Client: The site I want to bind mixes charged side chains with hydrophobic patches and an exposed strand, so a binder has to bury greasy surface while keeping polar groups paired. The target is a ribosomal protein/NADH dehydrogenase domain-containing protein from Mesangiospermae.

Target sequence: MAWRGQLSKNLKELRILLCQSSPSSSTTRTFIERSYKDLKTLNPKLPILIRECNGIEPQLWARYDFGVERGVRLEGLSEAQISKALEELGKVGASLKV

Starting minibinder, 89 residues: MSEELLELLKNALERAPELDATIALASPEKKIMVEFFKEDGEMMLAVYPFQAEDILSSKKPPYAPKEIGEKIKEEVEKKSGVKLVLEAN

The predicted pose of the binder on its target:
């Protein structure tokens, strides 16, 4: 719960990659529909980029300080698992802030 | 531009204001990326050159040539019925 408000402190950018129509991106699309506004409201200065491309697998990417990036493949994950993946990306950013 | 791509662009255009988001649709086949967003009450589009290797990059290249952007704007306006403003240099 509290971790959603901490994302902008730990991440420089969040990118969500998905296919607009494929079944493999269905839960990622739902995650965006249900979560994007709240994440943006809680983190107004954090760029949250939605990039759609036909045929790509769904992915969640975080950019941190010094150009460091981490990606997570989202195919096969439920909405809850996608939310957990985002939380874990935030934890990586927190661990890098020394 | 194919009817399939136009339908996808129309769909992205419709969702951007609902989410209050910028939604980008990338087409490596057409070598463009199109972003839709709302600004100052206007529905905006931006068009960028795009290569398949750019799919993971957060960098935005300069806008596509204005002629290309205007053509895409016109095609999407005709398909969607929505007035758009091209963001350009």
């Amino acid at each position: 719960m509290a971790w959603r408000g901490q994302l902008s402190k730990n991440l420089k950018e969040l990118r969500i990659l998905l296919c607009q129509s494929s079944p493999s991106s269905s839960t990622t699309r739902t995650f965006i529909e249900r979560s994007y506004k709240d994440l943006k409201t809680l983190n107004p200065k954090l760029p949250i980029l939605i990039r759609e491309c036909n045929g790509i697998e769904p992915q969640l990417w975080a950019r941190y300080d010094f150009g460091v990036e981490r990606g997570v493949r989202l195919e096969g994950l439920s909405e809850a698992q996608i939310s957990k993946a985002l939380e874990e990306l935030g934890k990586v950013g927190a661990s890098l802030k020394v | 531009m194919s009817e399939e791509l136009l339908e996808l662009l129309k769909n992205a255009l419709e969702r951007a204001p609902e989410l209050d988001a910028t939604i980008a649709l990338a087409s490596p086949e057409k070598k463009i990326m199109v972003e839709f967003f709302k600004e100052d009450g206007e529905m905006m589009l931006a068009v960028y050159p795009f290569q398949a290797e750019d799919i993971l990059s957060s960098k935005k290249p300069p806008y596509a040539p204005k002629e290309i952007g205007e053509k895409i704007k016109e095609e999407v306006e005709k398909k969607s019925g929505v007035k758009l403003v091209l963001e350009a240099n």

Consultant: Every structure and shift in binding here comes from computation, not measurement. I label target residues as such; all others are the binder's. Each mutant is compared with the baseline, the best design so far.

Client: Is L25->V + L56->A an upgrade or a downgrade for binding?

Consultant: A predicted upgrade, and it becomes the baseline. Strand position 25 only grazes target Q20 and E52 either way. In the loop, alanine keeps leucine's backbone hydrogen bond to target R15 and its contact with target W61, while S58 gains a hydrogen bond to target E69. Leucine's bulk looks unnecessary, though neither swap can take sole credit.

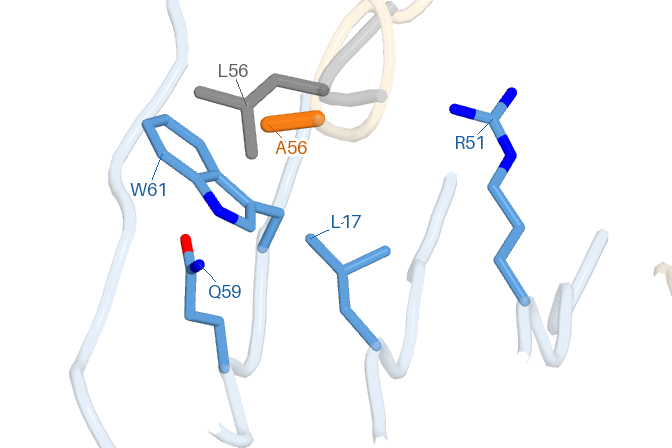
L56->A near target L17, R51, Q59 and W61, with the old side chain gray, the new one orange and target residues blue. These views use one predicted model apiece and draw its polar contacts as dashes; only those that persist from model to model count as bonds in the text.

Client: A56->G + S57->A: good idea or bad idea?

Consultant: Bad idea; predicted binding drops, and the baseline stands. Both loop residues keep their backbone hydrogen bonds, but glycine has no side chain to rest against target W61, and S58 trades target E69 for target E13 and R63. Glycine may also loosen the loop.

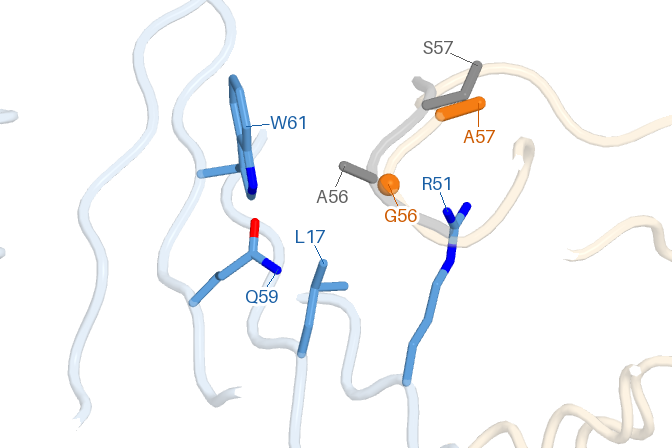
A56->G + S57->A beside target L17, R51, Q59 and W61.

Client: In which direction does E18->D + S58->V push binding?

Consultant: Sharply downward, as modelled. In the first helix, position 18 loses its backbone hydrogen bond to target K37. V58 leans on target R63 but lacks the hydroxyl to bond with target E69. Either lost bond could contribute.

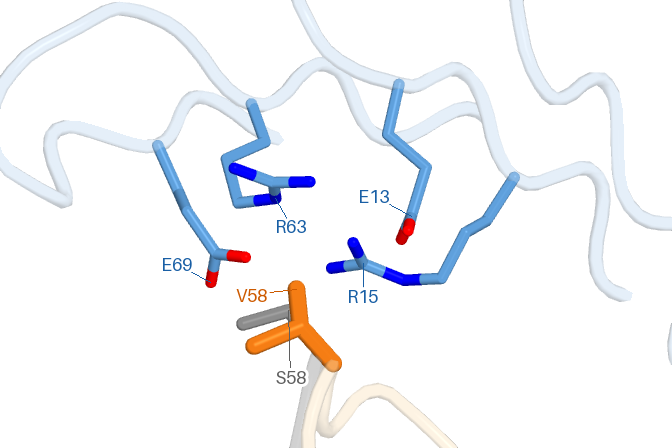
S58->V among target E13, R15, R63 and E69.

Client: Does A21->L + I55->V outperform the baseline?

Consultant: No, it is predicted to underperform badly. Both loop residues keep their partners, target Y36 for position 21 and target R51 and I56 for 55, and valine adds target C53. However, E18 loses its bond to target K37 and A24 its packing against target R51, suggesting that the binder sits differently.

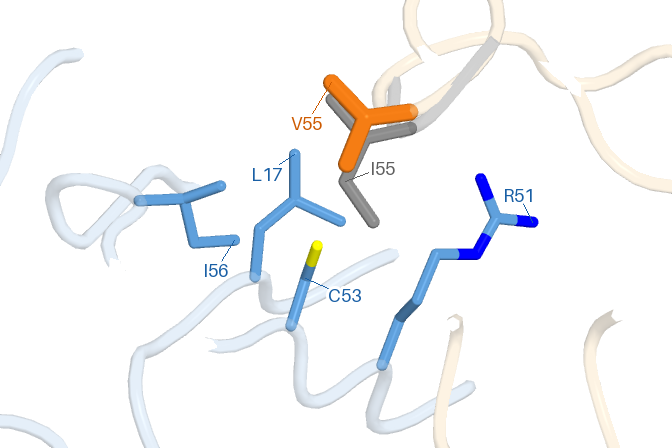
I55->V with target L17, R51, C53 and I56.

Client: Is D20->M + T22->F a gain-of-affinity mutant?

Consultant: No, it reduces predicted affinity. M20 in the loop only brushes the target helix. F22 in the strand makes firmer contact than threonine, lying against target L49 and pairing backbones with target I50. E18 loses its bond to target K37, which may offset those gains.

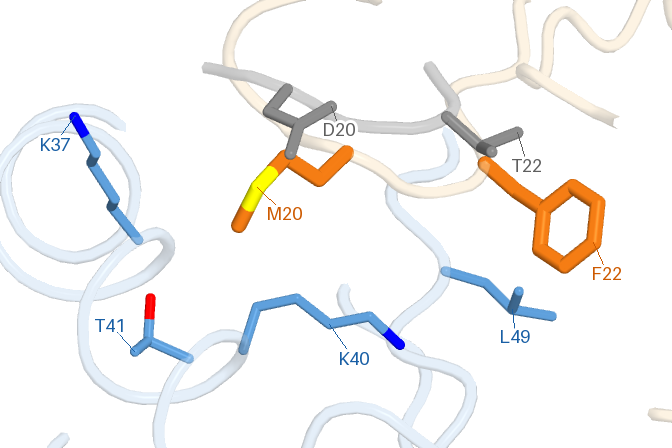
T22->F + D20->M near target K37, K40, T41 and L49.

Client: Upgrade or downgrade for D20->G + A52->M?

Consultant: A predicted upgrade, and both swaps join the baseline. A52 has no lasting contact, whereas methionine reaches from the loop to target C53 and I56, a hydrophobic patch suited to its flexible, nonpolar chain. G20 hardly meets the target, but neighboring L19 now rests on target Y36, so either swap may help.

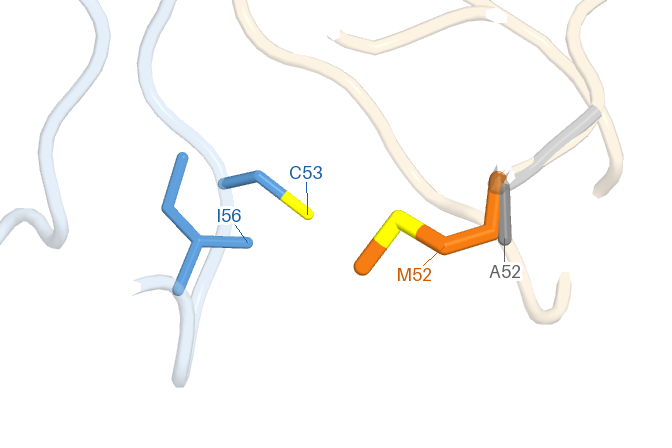
A52->M beside target C53 and I56.

Client: Is M33->Q + D54->E a good idea or a bad one?

Consultant: Neither, really. Predicted binding holds steady, so the baseline stays. Glutamine on the second strand turns a faint contact with target R51 into a hydrogen bond, while loop position 54 still only skims that arginine. The new bond may merely replace one with water.

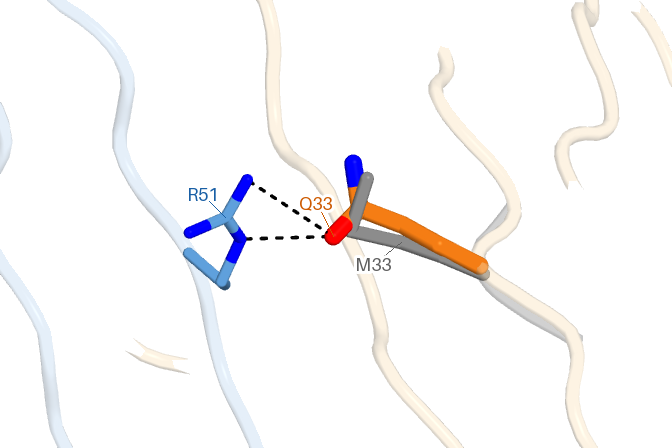
M33->Q next to target R51.

Client: Which way does E18->W + L19->W move binding?

Consultant: Downward, by prediction. Helix position 19 leaves target Y36 for target I32, E33 and I50, while W18 loses the bond to target K37 and finds no stable partner. The added aromatic surface apparently fails to repay those losses.

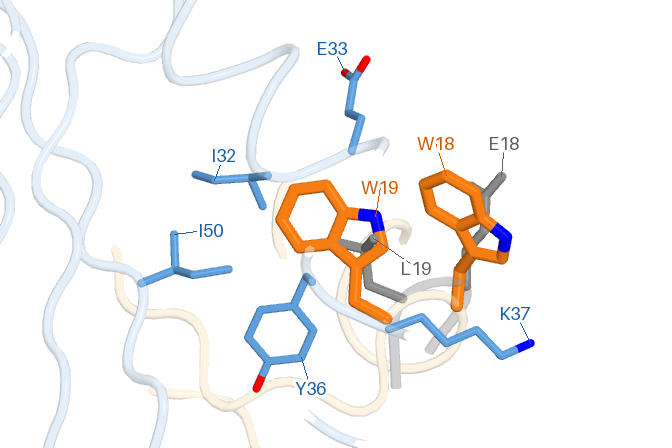
L19->W + E18->W with target I32, E33, Y36, K37 and I50.

Client: Does A21->Y + V25->E beat the baseline?

Consultant: No, its computed binding is far weaker. Tyrosine still lies on target Y36. E25 gains a hydrogen bond to target Q20 but puts negative charge beside target E52, a plausible source of repulsion. I23 also loses contact with target E52, and E18 its bond to target K37.

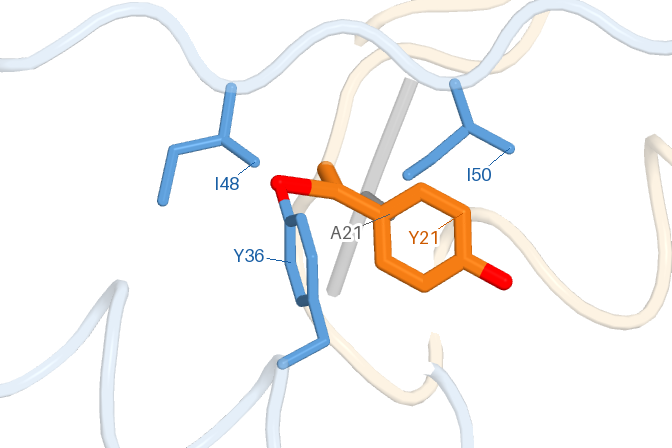
A21->Y near target Y36, I48 and I50.

Client: Does G20->L + I55->L gain affinity?

Consultant: No, predicted affinity falls steeply. L20 only grazes the target helix. L55 keeps isoleucine's contacts and adds packing against target L17, R51 and C53. The contacts don't explain this loss.

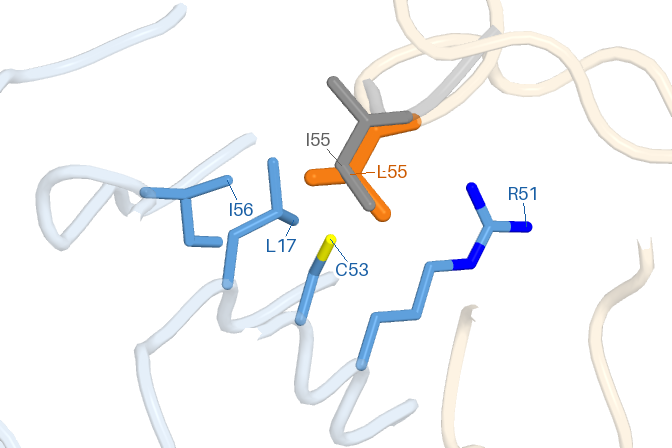
I55->L among target L17, R51, C53 and I56.

Client: Would A21->Y + I55->Y be an upgrade or a downgrade?

Consultant: A large predicted downgrade. Y21 adds target I50 and Y55 adds target L17, but E18 loses its bond to target K37 and L19 slips off target Y36. Accommodating the rings may displace the binder's helix.

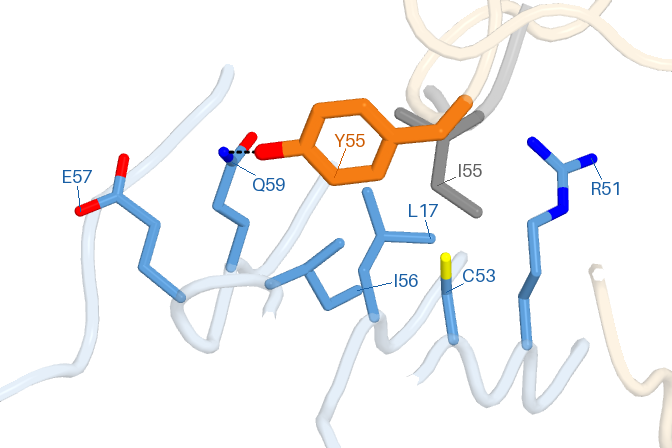
I55->Y with target L17, R51, C53 and I56.

Client: L19->V + P28->H: good or bad for binding?

Consultant: Bad; predicted binding drops a long way. In the baseline, L19 covers target Y36 and loop residue P28 covers target C53. The mutant cannot be placed reliably, so its contacts are unknown, though a shorter chain at 19 and a polar ring at 28 could each spoil nonpolar packing.

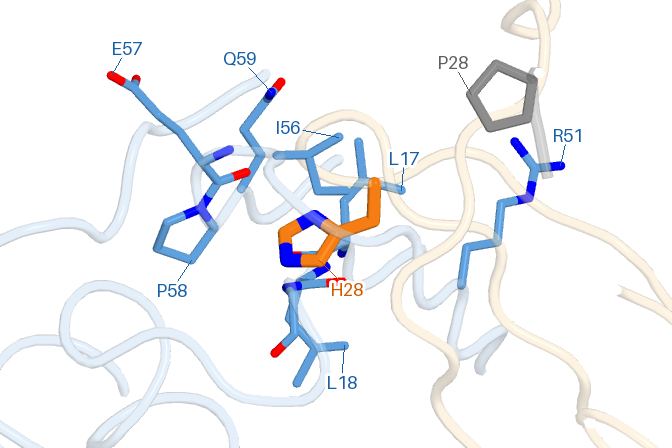
P28->H laid onto the earlier design's pose, near target L17, C19, R51 and I56.

Client: Where does T22->V + A56->S push binding?

Consultant: Nowhere; the prediction stays put, as does the baseline. Valine skims target Y36 and I50 just as threonine does. Serine preserves alanine's contacts with target R15 and W61, so a small polar side chain seems acceptable there.

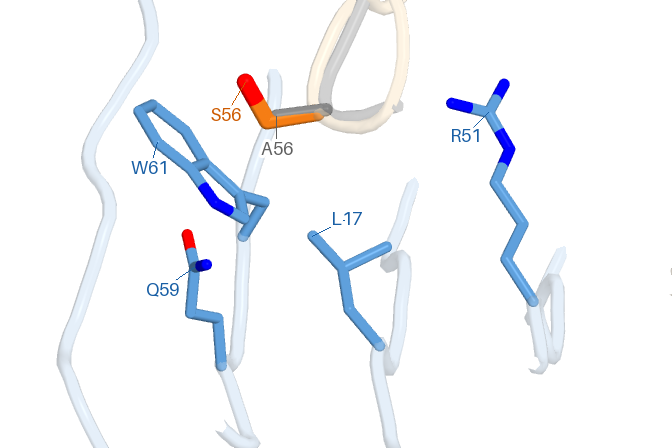
A56->S beside target L17, R51, Q59 and W61.

Client: Does E18->W + I55->T outperform the baseline?

Consultant: No, it is expected to bind far less well. W18 keeps the backbone bond to target K37 here and adds target E33, while T55 retains target R51 and I56. The contacts give no clear cause, but threonine's hydroxyl may be poorly suited to the greasy surroundings of target I56.

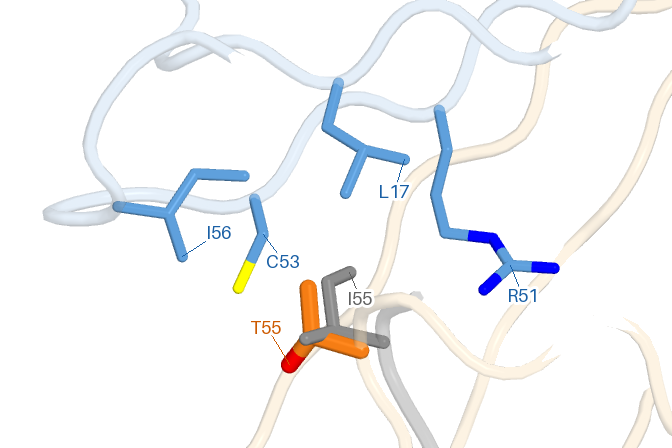
I55->T near target L17, R51, C53 and I56.

Client: Is P17->I + A56->P a gain in affinity?

Consultant: No, predicted affinity is about unchanged, and neither swap is kept. Helix position 17 has no lasting target contact either way. Proline maintains the backbone bond to target R15 and the packing against target W61, so another compact residue appears to fit at 56.

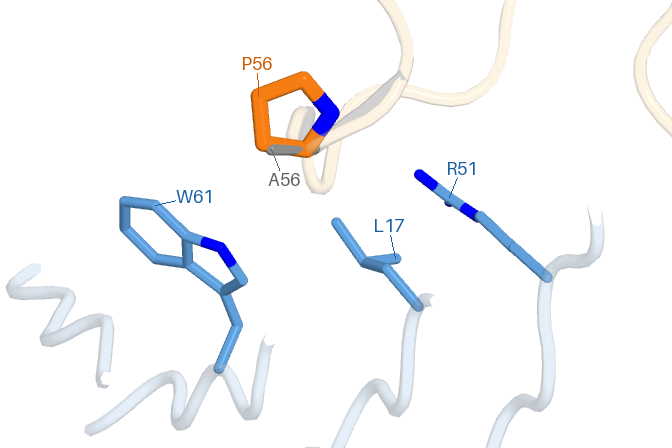
A56->P with target L17, R51 and W61.

Client: Is R15->I + P28->Y an upgrade or a downgrade?

Consultant: A severe predicted downgrade, with no trustworthy bound arrangement. Isoleucine cannot form the salt bridge from binder R15 to target E52, and tyrosine is much larger than the proline resting on target C53. Either could be responsible.

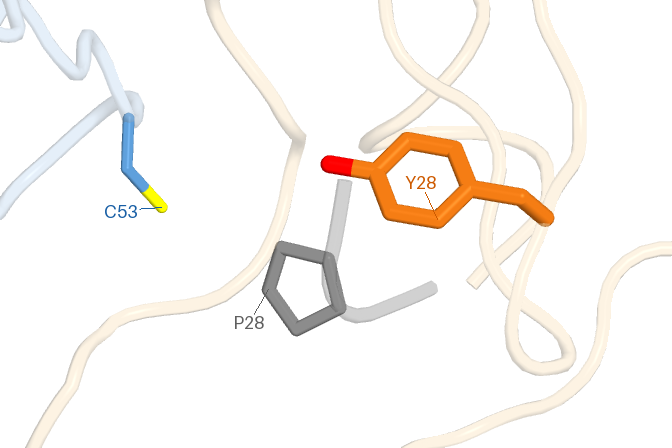
P28->Y laid onto the earlier design's pose, beside target C53.

Client: Good idea or bad idea to try L19->W + S57->Q?

Consultant: Bad idea; modelled binding drops sharply. W19 again exchanges target Y36 for target I32, E33 and I50. Q57 keeps its backbone bond to target R51, but I55 leaves target I56 and S58 switches from target E69 to target E13 and R63, suggesting a disturbed loop.

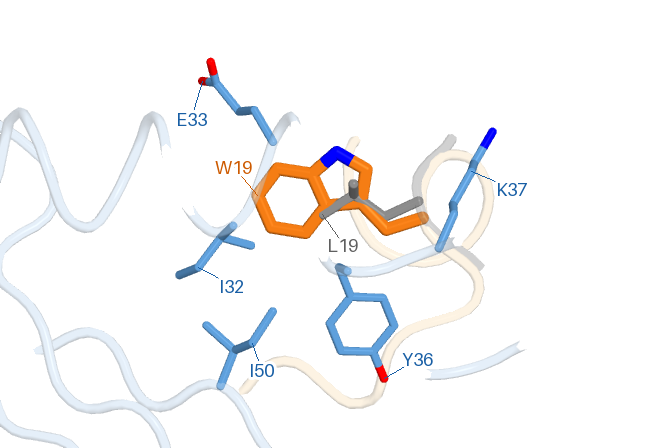
L19->W among target I32, E33, Y36, K37 and I50.

Client: In which direction does I23->K + A56->Y take binding?

Consultant: Far downward in the prediction, and its placement is too uncertain to read contacts. Lysine puts charge where strand residue I23 lies against target I50 and E52, and tyrosine may crowd target W61.

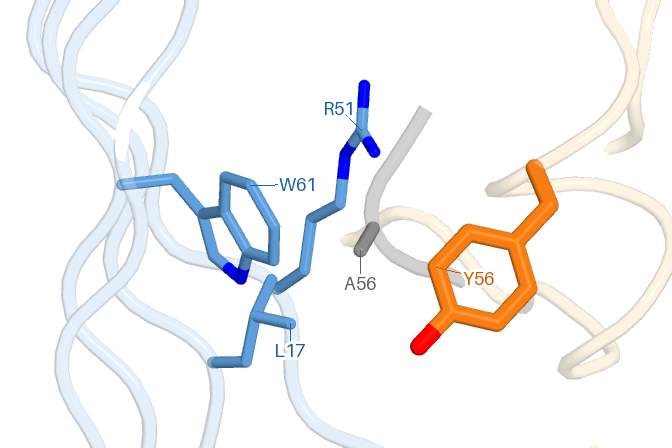
A56->Y laid onto the earlier design's pose, near target L17, R51 and W61.

Client: Does A12->I + S57->T do better than the baseline?

Consultant: No, it is predicted to do far worse. Helix position 12 still only brushes target E52, and T57 keeps the backbone bond to target R51. Yet E18 loses its bond to target K37 and I23 its contact with target E52, so the branched side chains may act indirectly.

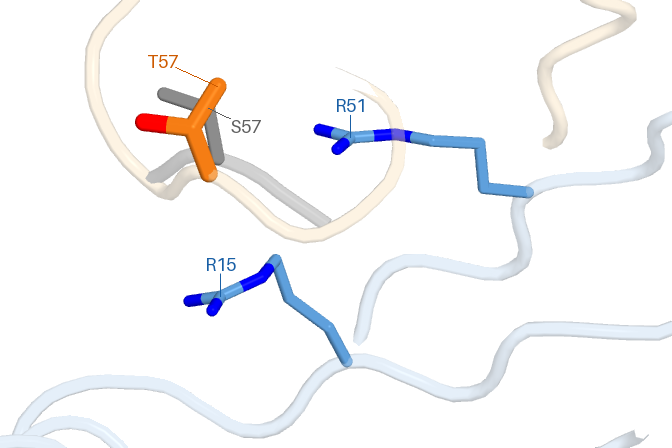
S57->T beside target R15 and R51.

Client: Which design comes out best overall?

Consultant: The one carrying D20->G + L25->V + A52->M + L56->A. It is predicted to bind far better than the start, with a confidently modelled interface.

Its sequence: MSEELLELLKNALERAPELGATIAVASPEKKIMVEFFKEDGEMMLAVYPFQMEDIASSKKPPYAPKEIGEKIKEEVEKKSGVKLVLEAN

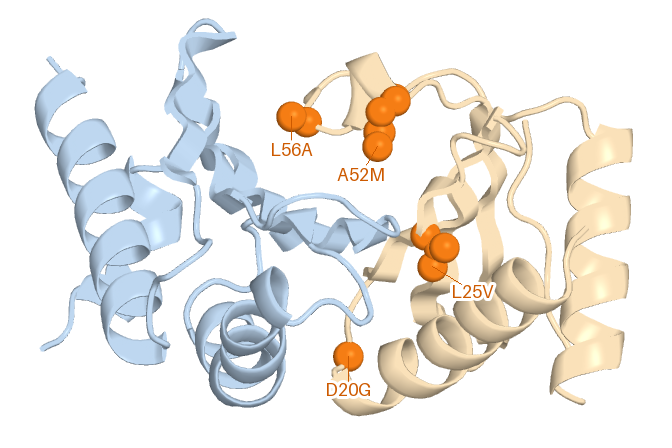
The whole final complex, target pale blue and binder pale orange, with side chains that differ from the start as orange spheres.

Client: So what does this target want from a binder?

Consultant: The predictions favor a strand whose A24 and A26 pair backbones with target I50 and E52, surrounded by nonpolar contacts: L19 and a small A21 on target Y36, I23 on target I50, P28 on target C53, and M52 across target C53 and I56. In the loop that bonds to target R15 and R51, they favor isoleucine at 55, a compact residue such as alanine, serine or proline at 56, and serine at 57. Polar links complete the interface, from binder R15 to target E52, E18's backbone to target K37, and S58 to target E69.

They disfavor bulk at 21 or 28, tryptophan at 18 or 19, charge at 23 or 25, glycine or tyrosine at 56, and even conservative swaps at 55 and 57. Because the swaps come in pairs, each of these preferences is an inference. Avoid adding contacts for their own sake, since several mutants touch more of the target and are still predicted to bind less well.